# Replacing residues in a minibinder for long-chain-fatty-acid–CoA ligase

The starting design is a 68-residue minibinder that lays two helices against its target, long-chain-fatty-acid–CoA ligase. Every verdict on binding comes from a prediction about the interface, and the structures too are computed rather than measured.

Target: MIGADGFVSIVDRKKDLIIVSGFNVYPNEIEDVVMAHPKVANCACIGVPDERSGEAVKLFVVAREPGLSVEELKAFCKENFTAYKVPRHIVLRESLPMTPVGKILRRELRDIA

Starting design: NRIRRRIEIALYLYDYFRPRRRAVRRRREQGQQGQQGQQLEEEEERLSRRQDALEELLEELFYLQNQQ

Here is the predicted structure of the unmutated complex.
Amino acid sequence: MIGADGFVSIVDRKKDLIIVSGFNVYPNEIEDVVMAHPKVANCACIGVPDERSGEAVKLFVVAREPGLSVEELKAFCKENFTAYKVPRHIVLRESLPMTPVGKILRRELRDIA
Amino acid sequence: NRIRRRIEIALYLYDYFRPRRRAVRRRREQGQQGQQGQQLEEEEERLSRRQDALEELLEELFYLQNQQ
């Protein structure tokens, strides 16, 4: 039995896996890199249906300060990810659905997508 | 699969040139002086156009692969 704490981001996330033109994209990988942007307070991504690629990455971002733009985030992603991992859709939001302890409720993101 | 192979080659090139463009931009940000500054600006423009072309190619190849 594989220990849950050692492989949570890979083994336990099949339901969160995004498949872009047959390539696997794991939301945690995207989210970890985007959180490194100094103007990002929080983020989360999901897969959404896409006519061209089967699924596409939709990234939701909460800005730490005014002035963060979608264009700036897109450029940041293009510098840090290979092509199929760059989010096709980026949306700025005031908040993300979370538990009281700050865990993202990814299922509720699909409801607002 | 010929489309998948073309995607893999294009992704290799995309990932090959991405850090080079970043390195040129860093050198430009450290300051431009005369002819060297102009050469760095021209190099970044060439790398940017190449990256744009690879992005367009990959979008078309992704579309074709998803049609299979």
């Amino acid at each position: 039995m594989i220990g849950a704490d050692g492989f949570v981001s890979i083994v336990d996330r099949k339901k969160d896996l995004i498949i872009v033109s047959g390539f696997n994209v794991y939301p945690n990988e995207i989210e970890d890199v985007v959180m490194a942007h100094p103007k990002v307070a929080n983020c989360a991504c999901i897969g959404v249906p896409d006519e061209r690629s089967g699924e596409a990455v939709k990234l939701f971002v909460v800005a730490r300060e005014p002035g963060l733009s979608v264009e700036e985030l897109k450029a940041f992603c293009k510098e840090n990810f290979t092509a199929y991992k760059v989010p096709r859709h980026i949306v700025l939001r005031e908040s993300l659905p979370m538990t009281p302890v700050g865990k993202i409720l990814r299922r509720e993101l699909r409801d607002i997508a | 699969n010929r489309i998948r192979r073309r995607i893999e080659i294009a992704l290799y090139l995309y990932d090959y040139f991405r850090p080079r463009r970043r390195a040129v931009r860093r050198r430009r940000e450290q300051g431009q002086q005369g002819q060297q500054g102009q050469q760095l600006e021209e190099e970044e423009e060439r790398l940017s156009r190449r990256q744009d072309a690879l992005e367009e190619l990959l979008e078309e190849l992704f579309y074709l692969q998803n049609q299979q």

On the binder's first helix, R4, I7 and L11 gather around target F23, Y14 and D15 meet target T82, and R18 and R25 reach target E79. On its second helix, F62 rests against target S21 and Y84, while E55, E59 and E60 form salt bridges with target K78, R88 and R52, respectively. Each design is made from the running best, initially this one.

## E60→N

Would the E60→N design bind better or worse than the running best?

Neither; it is predicted to bind about the same. The binder trades a salt bridge with target R52 for a hydrogen bond, and binder E59 and Y63 gain backbone hydrogen bonds with that same arginine. These may offset the lost charge pairing. The starting design remains the running best.

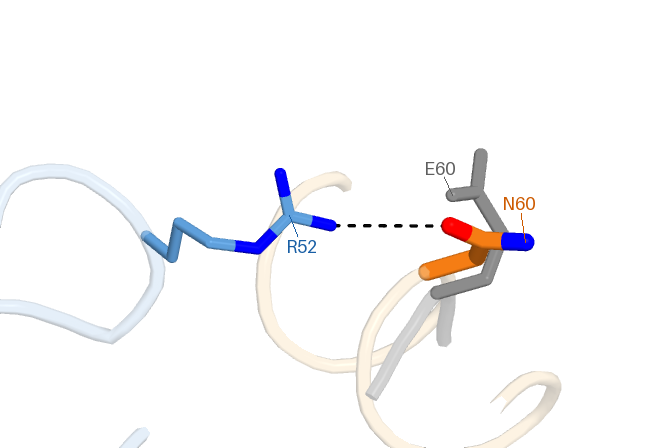
Binder E60→N beside target R52, with the old side chain gray, the new one orange and the target blue. The close-ups each come from a single predicted structure, whose polar contacts are dashed; the description keeps to bonds found in a majority of the models.

## L58→P and F62→I

What happens to affinity when L58→P and F62→I are introduced?

Predicted affinity falls, and the pair is dropped. Binder L58 only grazes target A83, while F62 lies against target S21 and Y84; the new design cannot be placed reliably. Proline may disrupt the second helix and isoleucine may fit poorly, but their effects cannot be separated.

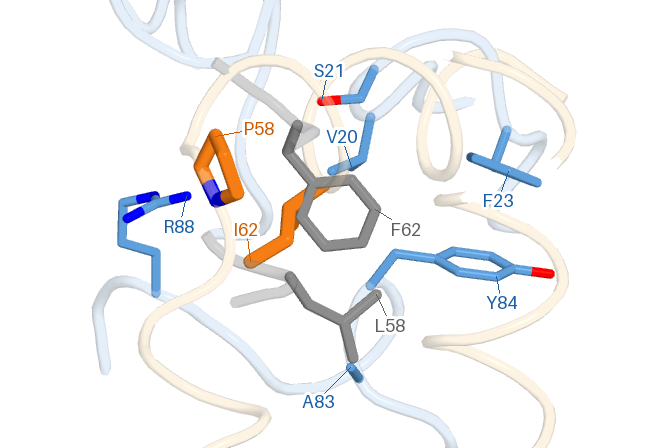
L58→P and F62→I laid onto the earlier pose, near target S21, F23, A83 and Y84.

## D15→N

Would you keep D15→N or drop it?

Drop it; predicted binding suffers. Binder D15 touches and hydrogen-bonds to T82 in a target loop, whereas the asparagine design has no dependable pose. Asparagine is similar in size but neutral, which suggests that a charged carboxylate is the better partner for this threonine.

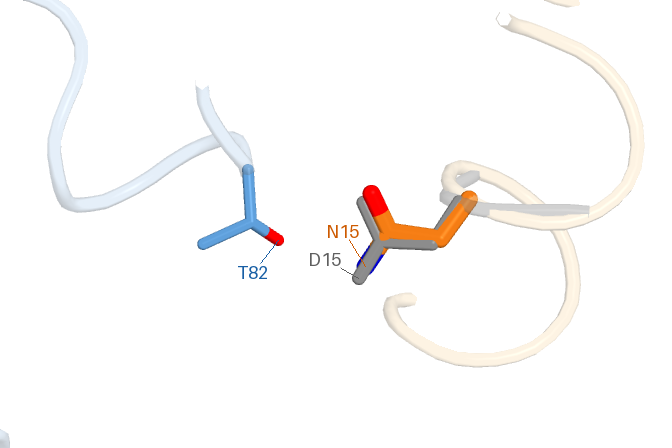
D15→N laid onto the earlier pose, beside target T82.

## Q65→Y

Is Q65→Y a gain or a loss for binding?

A gain, by prediction, and it becomes the running best. Near the end of the second helix, binder Q65 hydrogen-bonds to the backbone of target S21; tyrosine leans against that residue instead. Covering the loop with a broad ring may be worth more than a hydrogen bond from a flexible side chain.

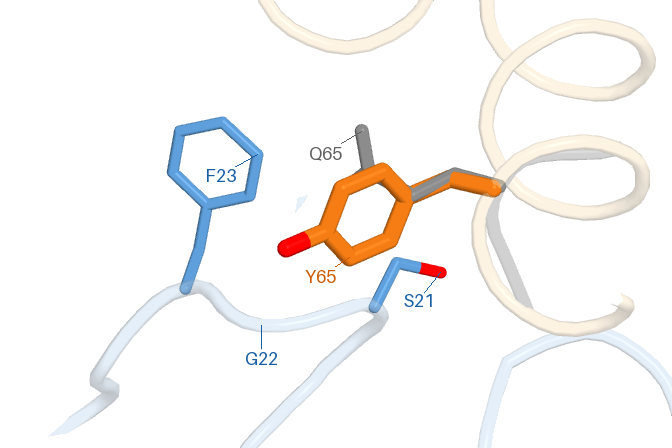
Q65→Y beside target S21, G22 and F23.

## I9→R and E55→D

Do I9→R and E55→D cost anything in binding?

No, the design gains predicted binding, and both carry forward. Binder position 9 makes no lasting target contact before or after, and the shorter D55 merely brushes target K78, where E55 forms a salt bridge. The contacts do not explain the gain, and neither replacement can be credited alone.

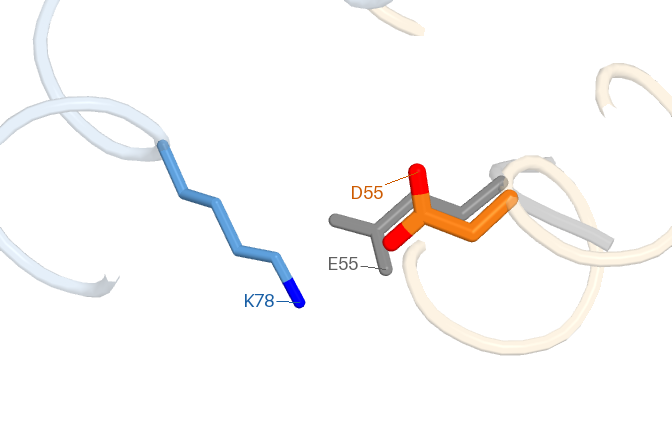
E55→D beside target K78.

## D15→K

Would D15→K bind better or worse than the running best?

Far worse, as modelled, so D15 stays. The aspartate hydrogen-bonds to target T82, but with lysine the binder's placement is uncertain. Lysine is longer, positive and unable to accept a hydrogen bond at its tip. Together with the asparagine result, this suggests a preference for a short, negative side chain.

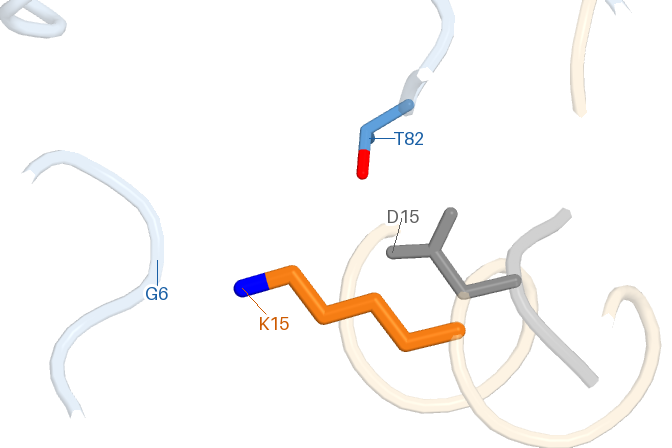
D15→K with target G6 and T82.

## F62→L

How does affinity respond to F62→L?

Predicted affinity falls sharply, and F62 stays. The binder's phenylalanine nestles against target S21 and Y84, with a backbone hydrogen bond to S21; leucine yields no trustworthy pose. Hydrophobicity alone seems insufficient here, and the ring's size and flat face probably matter.

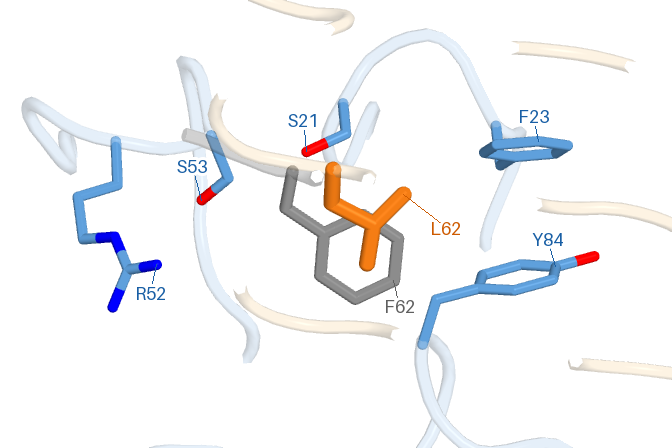
F62→L among target S21, F23, R52, S53 and Y84.

## R22→Q and E41→L

Should R22→Q and E41→L be kept or dropped?

Keep them; predicted binding improves, giving a new running best. Binder Q22 retains the arginine's hydrogen bond to the backbone of target E79, adds one to its side chain and packs against it. Binder R21 gains a salt bridge to E79, and binder Y65 now touches target G22. Binder position 41 has no stable contact either way. The richer network around E79 is a plausible cause, though a contribution from L41 cannot be excluded.

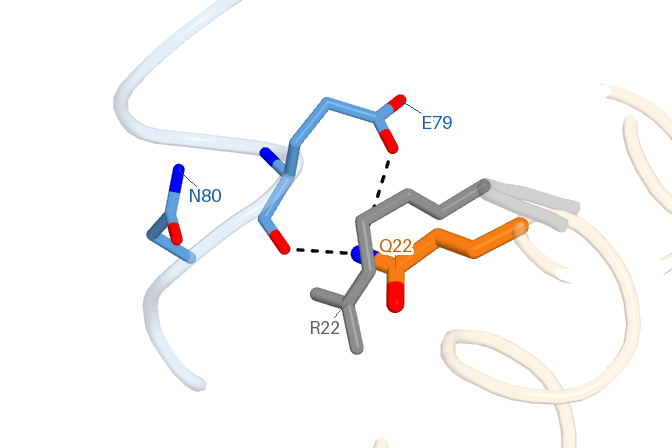
R22→Q beside target E79 and N80.

## E59→K and F62→H

Do E59→K and F62→H amount to a gain or a loss?

A large predicted loss, so neither is kept. Binder E59 bridges to target R52 and R88, and F62 sits against target S21 and Y84; the new contacts cannot be read with confidence. Lysine could repel both arginines, and histidine is smaller and more polar than phenylalanine, so either might be responsible.

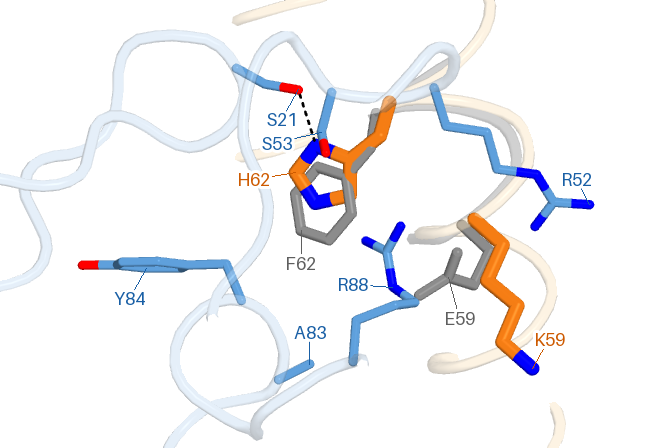
E59→K and F62→H near target S21, R52, Y84 and R88.

## L54→M and E59→M

Is there a binding cost to L54→M and E59→M?

Yes, much predicted binding is lost, and the design, whose pose is unresolved, is set aside. Binder L54 has no regular target partner, whereas E59 pairs with target R52 and R88. Neutral methionine cannot form those salt bridges, making position 59 the likelier, though unproven, cause.

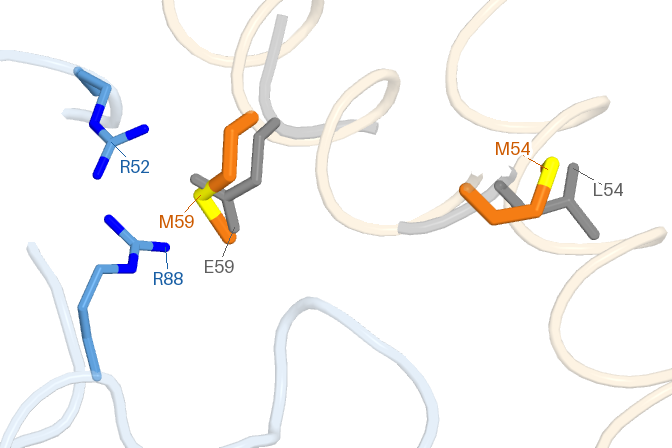
L54→M and E59→M with target R52 and R88.

## Q22→R and F62→M

Would a design with Q22→R and F62→M bind better or worse?

Worse than the running best, by prediction, so neither carries forward. Binder R22 keeps the hydrogen bond to target E79's backbone but loses the one to its side chain. Binder M62 preserves the phenylalanine's contacts and also reaches target F23. Elsewhere, binder E8 and Y65 lose touch with target F23 and G22, respectively, and binder Y63 loses its backbone hydrogen bond with target R52. These scattered losses may add up, but cannot be assigned to one replacement.

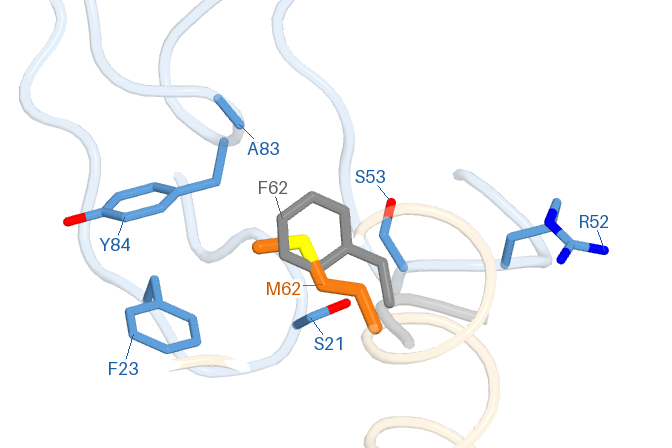
F62→M among target S21, F23, R52 and Y84.

## P19→L

What happens to affinity with P19→L?

Predicted affinity rises, and this becomes the running best. Neither residue holds a contact with the target, and binder N66 even loses its hydrogen bonds to the backbone of target E51 and G54, so contacts offer no explanation. Proline lacks the amide hydrogen a helix uses, and leucine may steady the first helix between binder R18 and Q22.

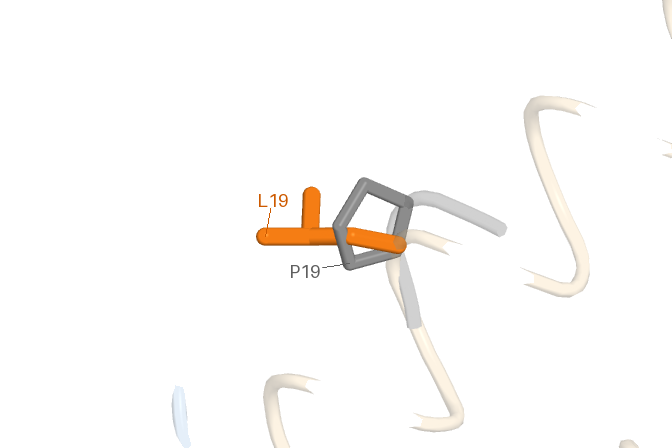
P19→L, with no target residue close enough to draw.

## Y14→V

Would you keep or drop Y14→V?

Drop it; predicted binding suffers badly. Binder Y14 covers target T82 and A83, while valine makes no consistent contact. Binder R25 also loses its salt bridge to target E79, and gains elsewhere, including binder L11 against target A83, do not compensate. Valine is probably too short to span the gap, and it is less suited to a helix.

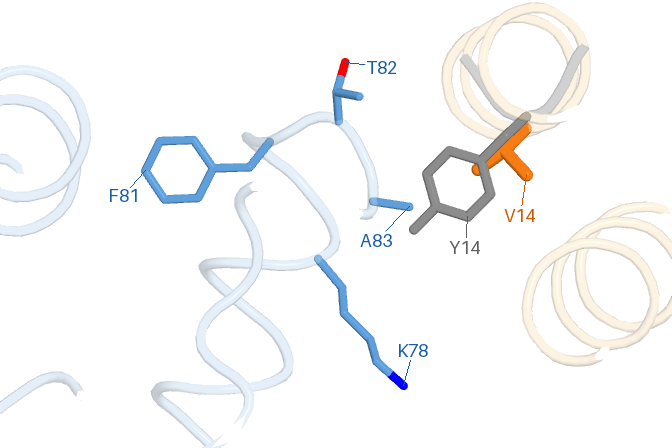
Y14→V near target K78, F81, T82 and A83.

## F62→A

Is F62→A a gain or a loss?

A large computed loss, and the running best stands. The binder's ring lies against target S21 and Y84, while the alanine design settles into no convincing pose. A methyl group presumably leaves most of that space empty, in keeping with leucine also falling short.

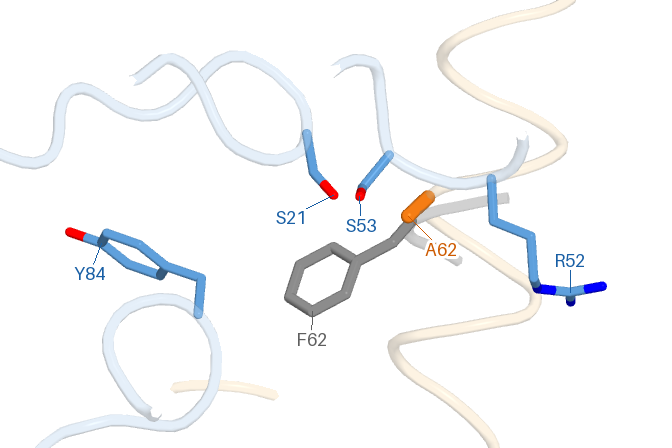
F62→A among target S21, R52, S53 and Y84.

## R4→V

Does R4→V cost any binding?

Yes, predicted binding drops steeply, so R4 stays. At the start of the first helix, this arginine lies along target F23 and hydrogen-bonds to the backbone of target G22. With valine, how the binder sits is unclear. The site seems to need reach and a hydrogen-bond donor, and valine's side chain offers neither.

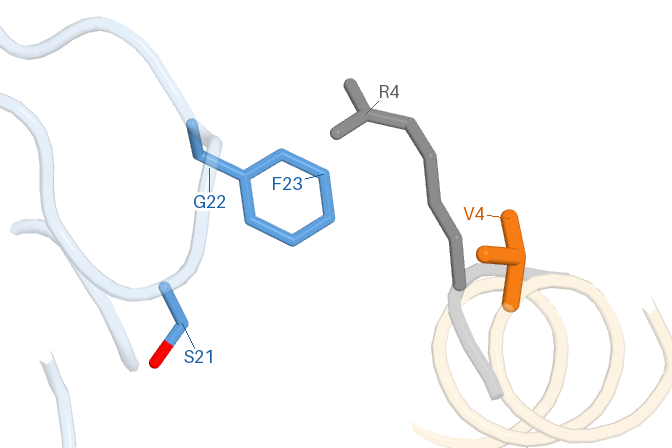
R4→V beside target S21, G22 and F23.

## E8→R and F62→I

Would E8→R with F62→I bind better or worse than the running best?

Far worse in the prediction, with no reliable pose, and both are discarded. In the running best, binder E8 touches target F23 and binder F62 meets target S21 and Y84. Losing the ring could be enough, given the leucine and alanine results, but the charge reversal may contribute.

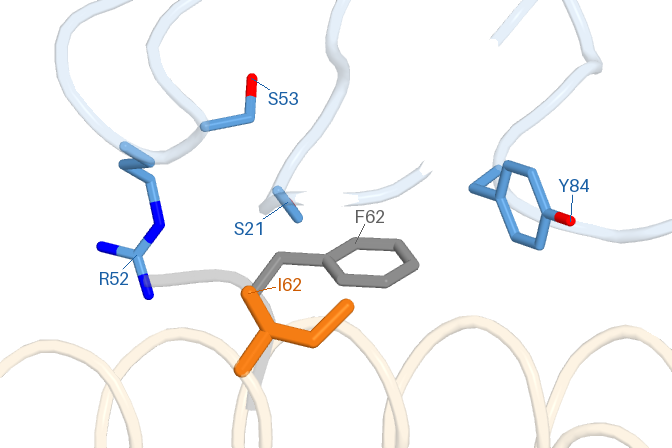
F62→I among target S21, R52, S53 and Y84.

## I7→M

What does I7→M do to affinity?

Predicted affinity rises, and the replacement is kept. Both side chains pack against target F23. Binder E59 gains a backbone hydrogen bond with target R52, while binder E60 loses its salt bridge there. The contacts give no clear reason, though flexible, unbranched methionine may fit the ring more closely.

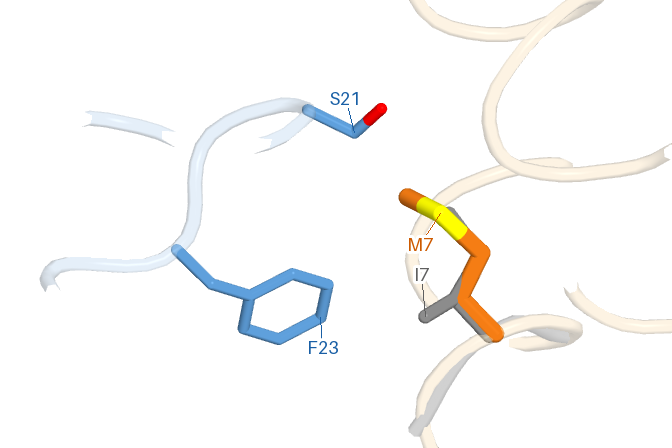
I7→M beside target S21 and F23.

## What does this target want from a binder?

The overall best design carries I7→M, I9→R, P19→L, R22→Q, E41→L, E55→D and Q65→Y, and is predicted to bind far better than the start.

Final design: NRIRRRMERALYLYDYFRLRRQAVRRRREQGQQGQQGQQLLEEEERLSRRQDALDELLEELFYLYNQQ

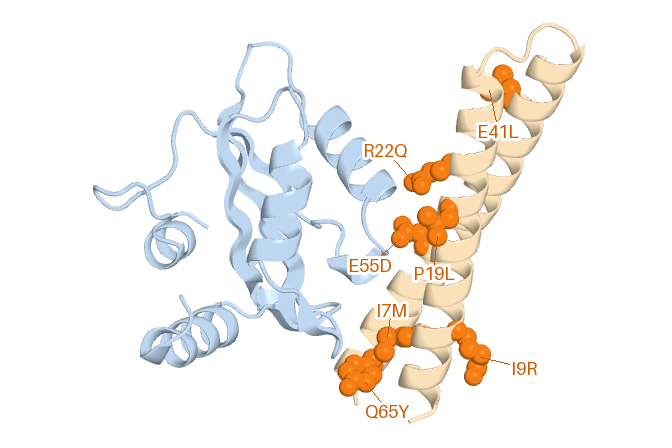
The final complex, with the target pale blue, the binder pale orange and side chains that differ from the start as orange spheres.

On the binder's first helix, the predictions favor surrounding target F23 with R4, M7, E8 and L11, including a long hydrogen-bond donor at position 4 and a flexible hydrophobic side chain at 7. They favor a large aromatic at 14 over target T82 and A83, and aspartate at 15 for T82. Further along, binder R18, R21, Q22 and R25 supply donors and positive charge around target E79, and leucine is preferred to proline at 19.

On the second helix, they favor phenylalanine at 62 against target S21 and Y84, and tyrosine at 65 over target S21 and G22, while binder Y63 and N66 rest on target R52. Glutamate at 59, facing target R52 and R88, also appears valuable, although it is only ever replaced alongside another residue. The salt bridges from binder positions 55 and 60 seem dispensable.

The predictions argue against shrinking binder R4 or Y14, neutralizing or reversing the charge of D15 and probably E59, and placing proline within the contact helices. Every design that gives up F62 is expected to bind less well, even when the replacement is hydrophobic.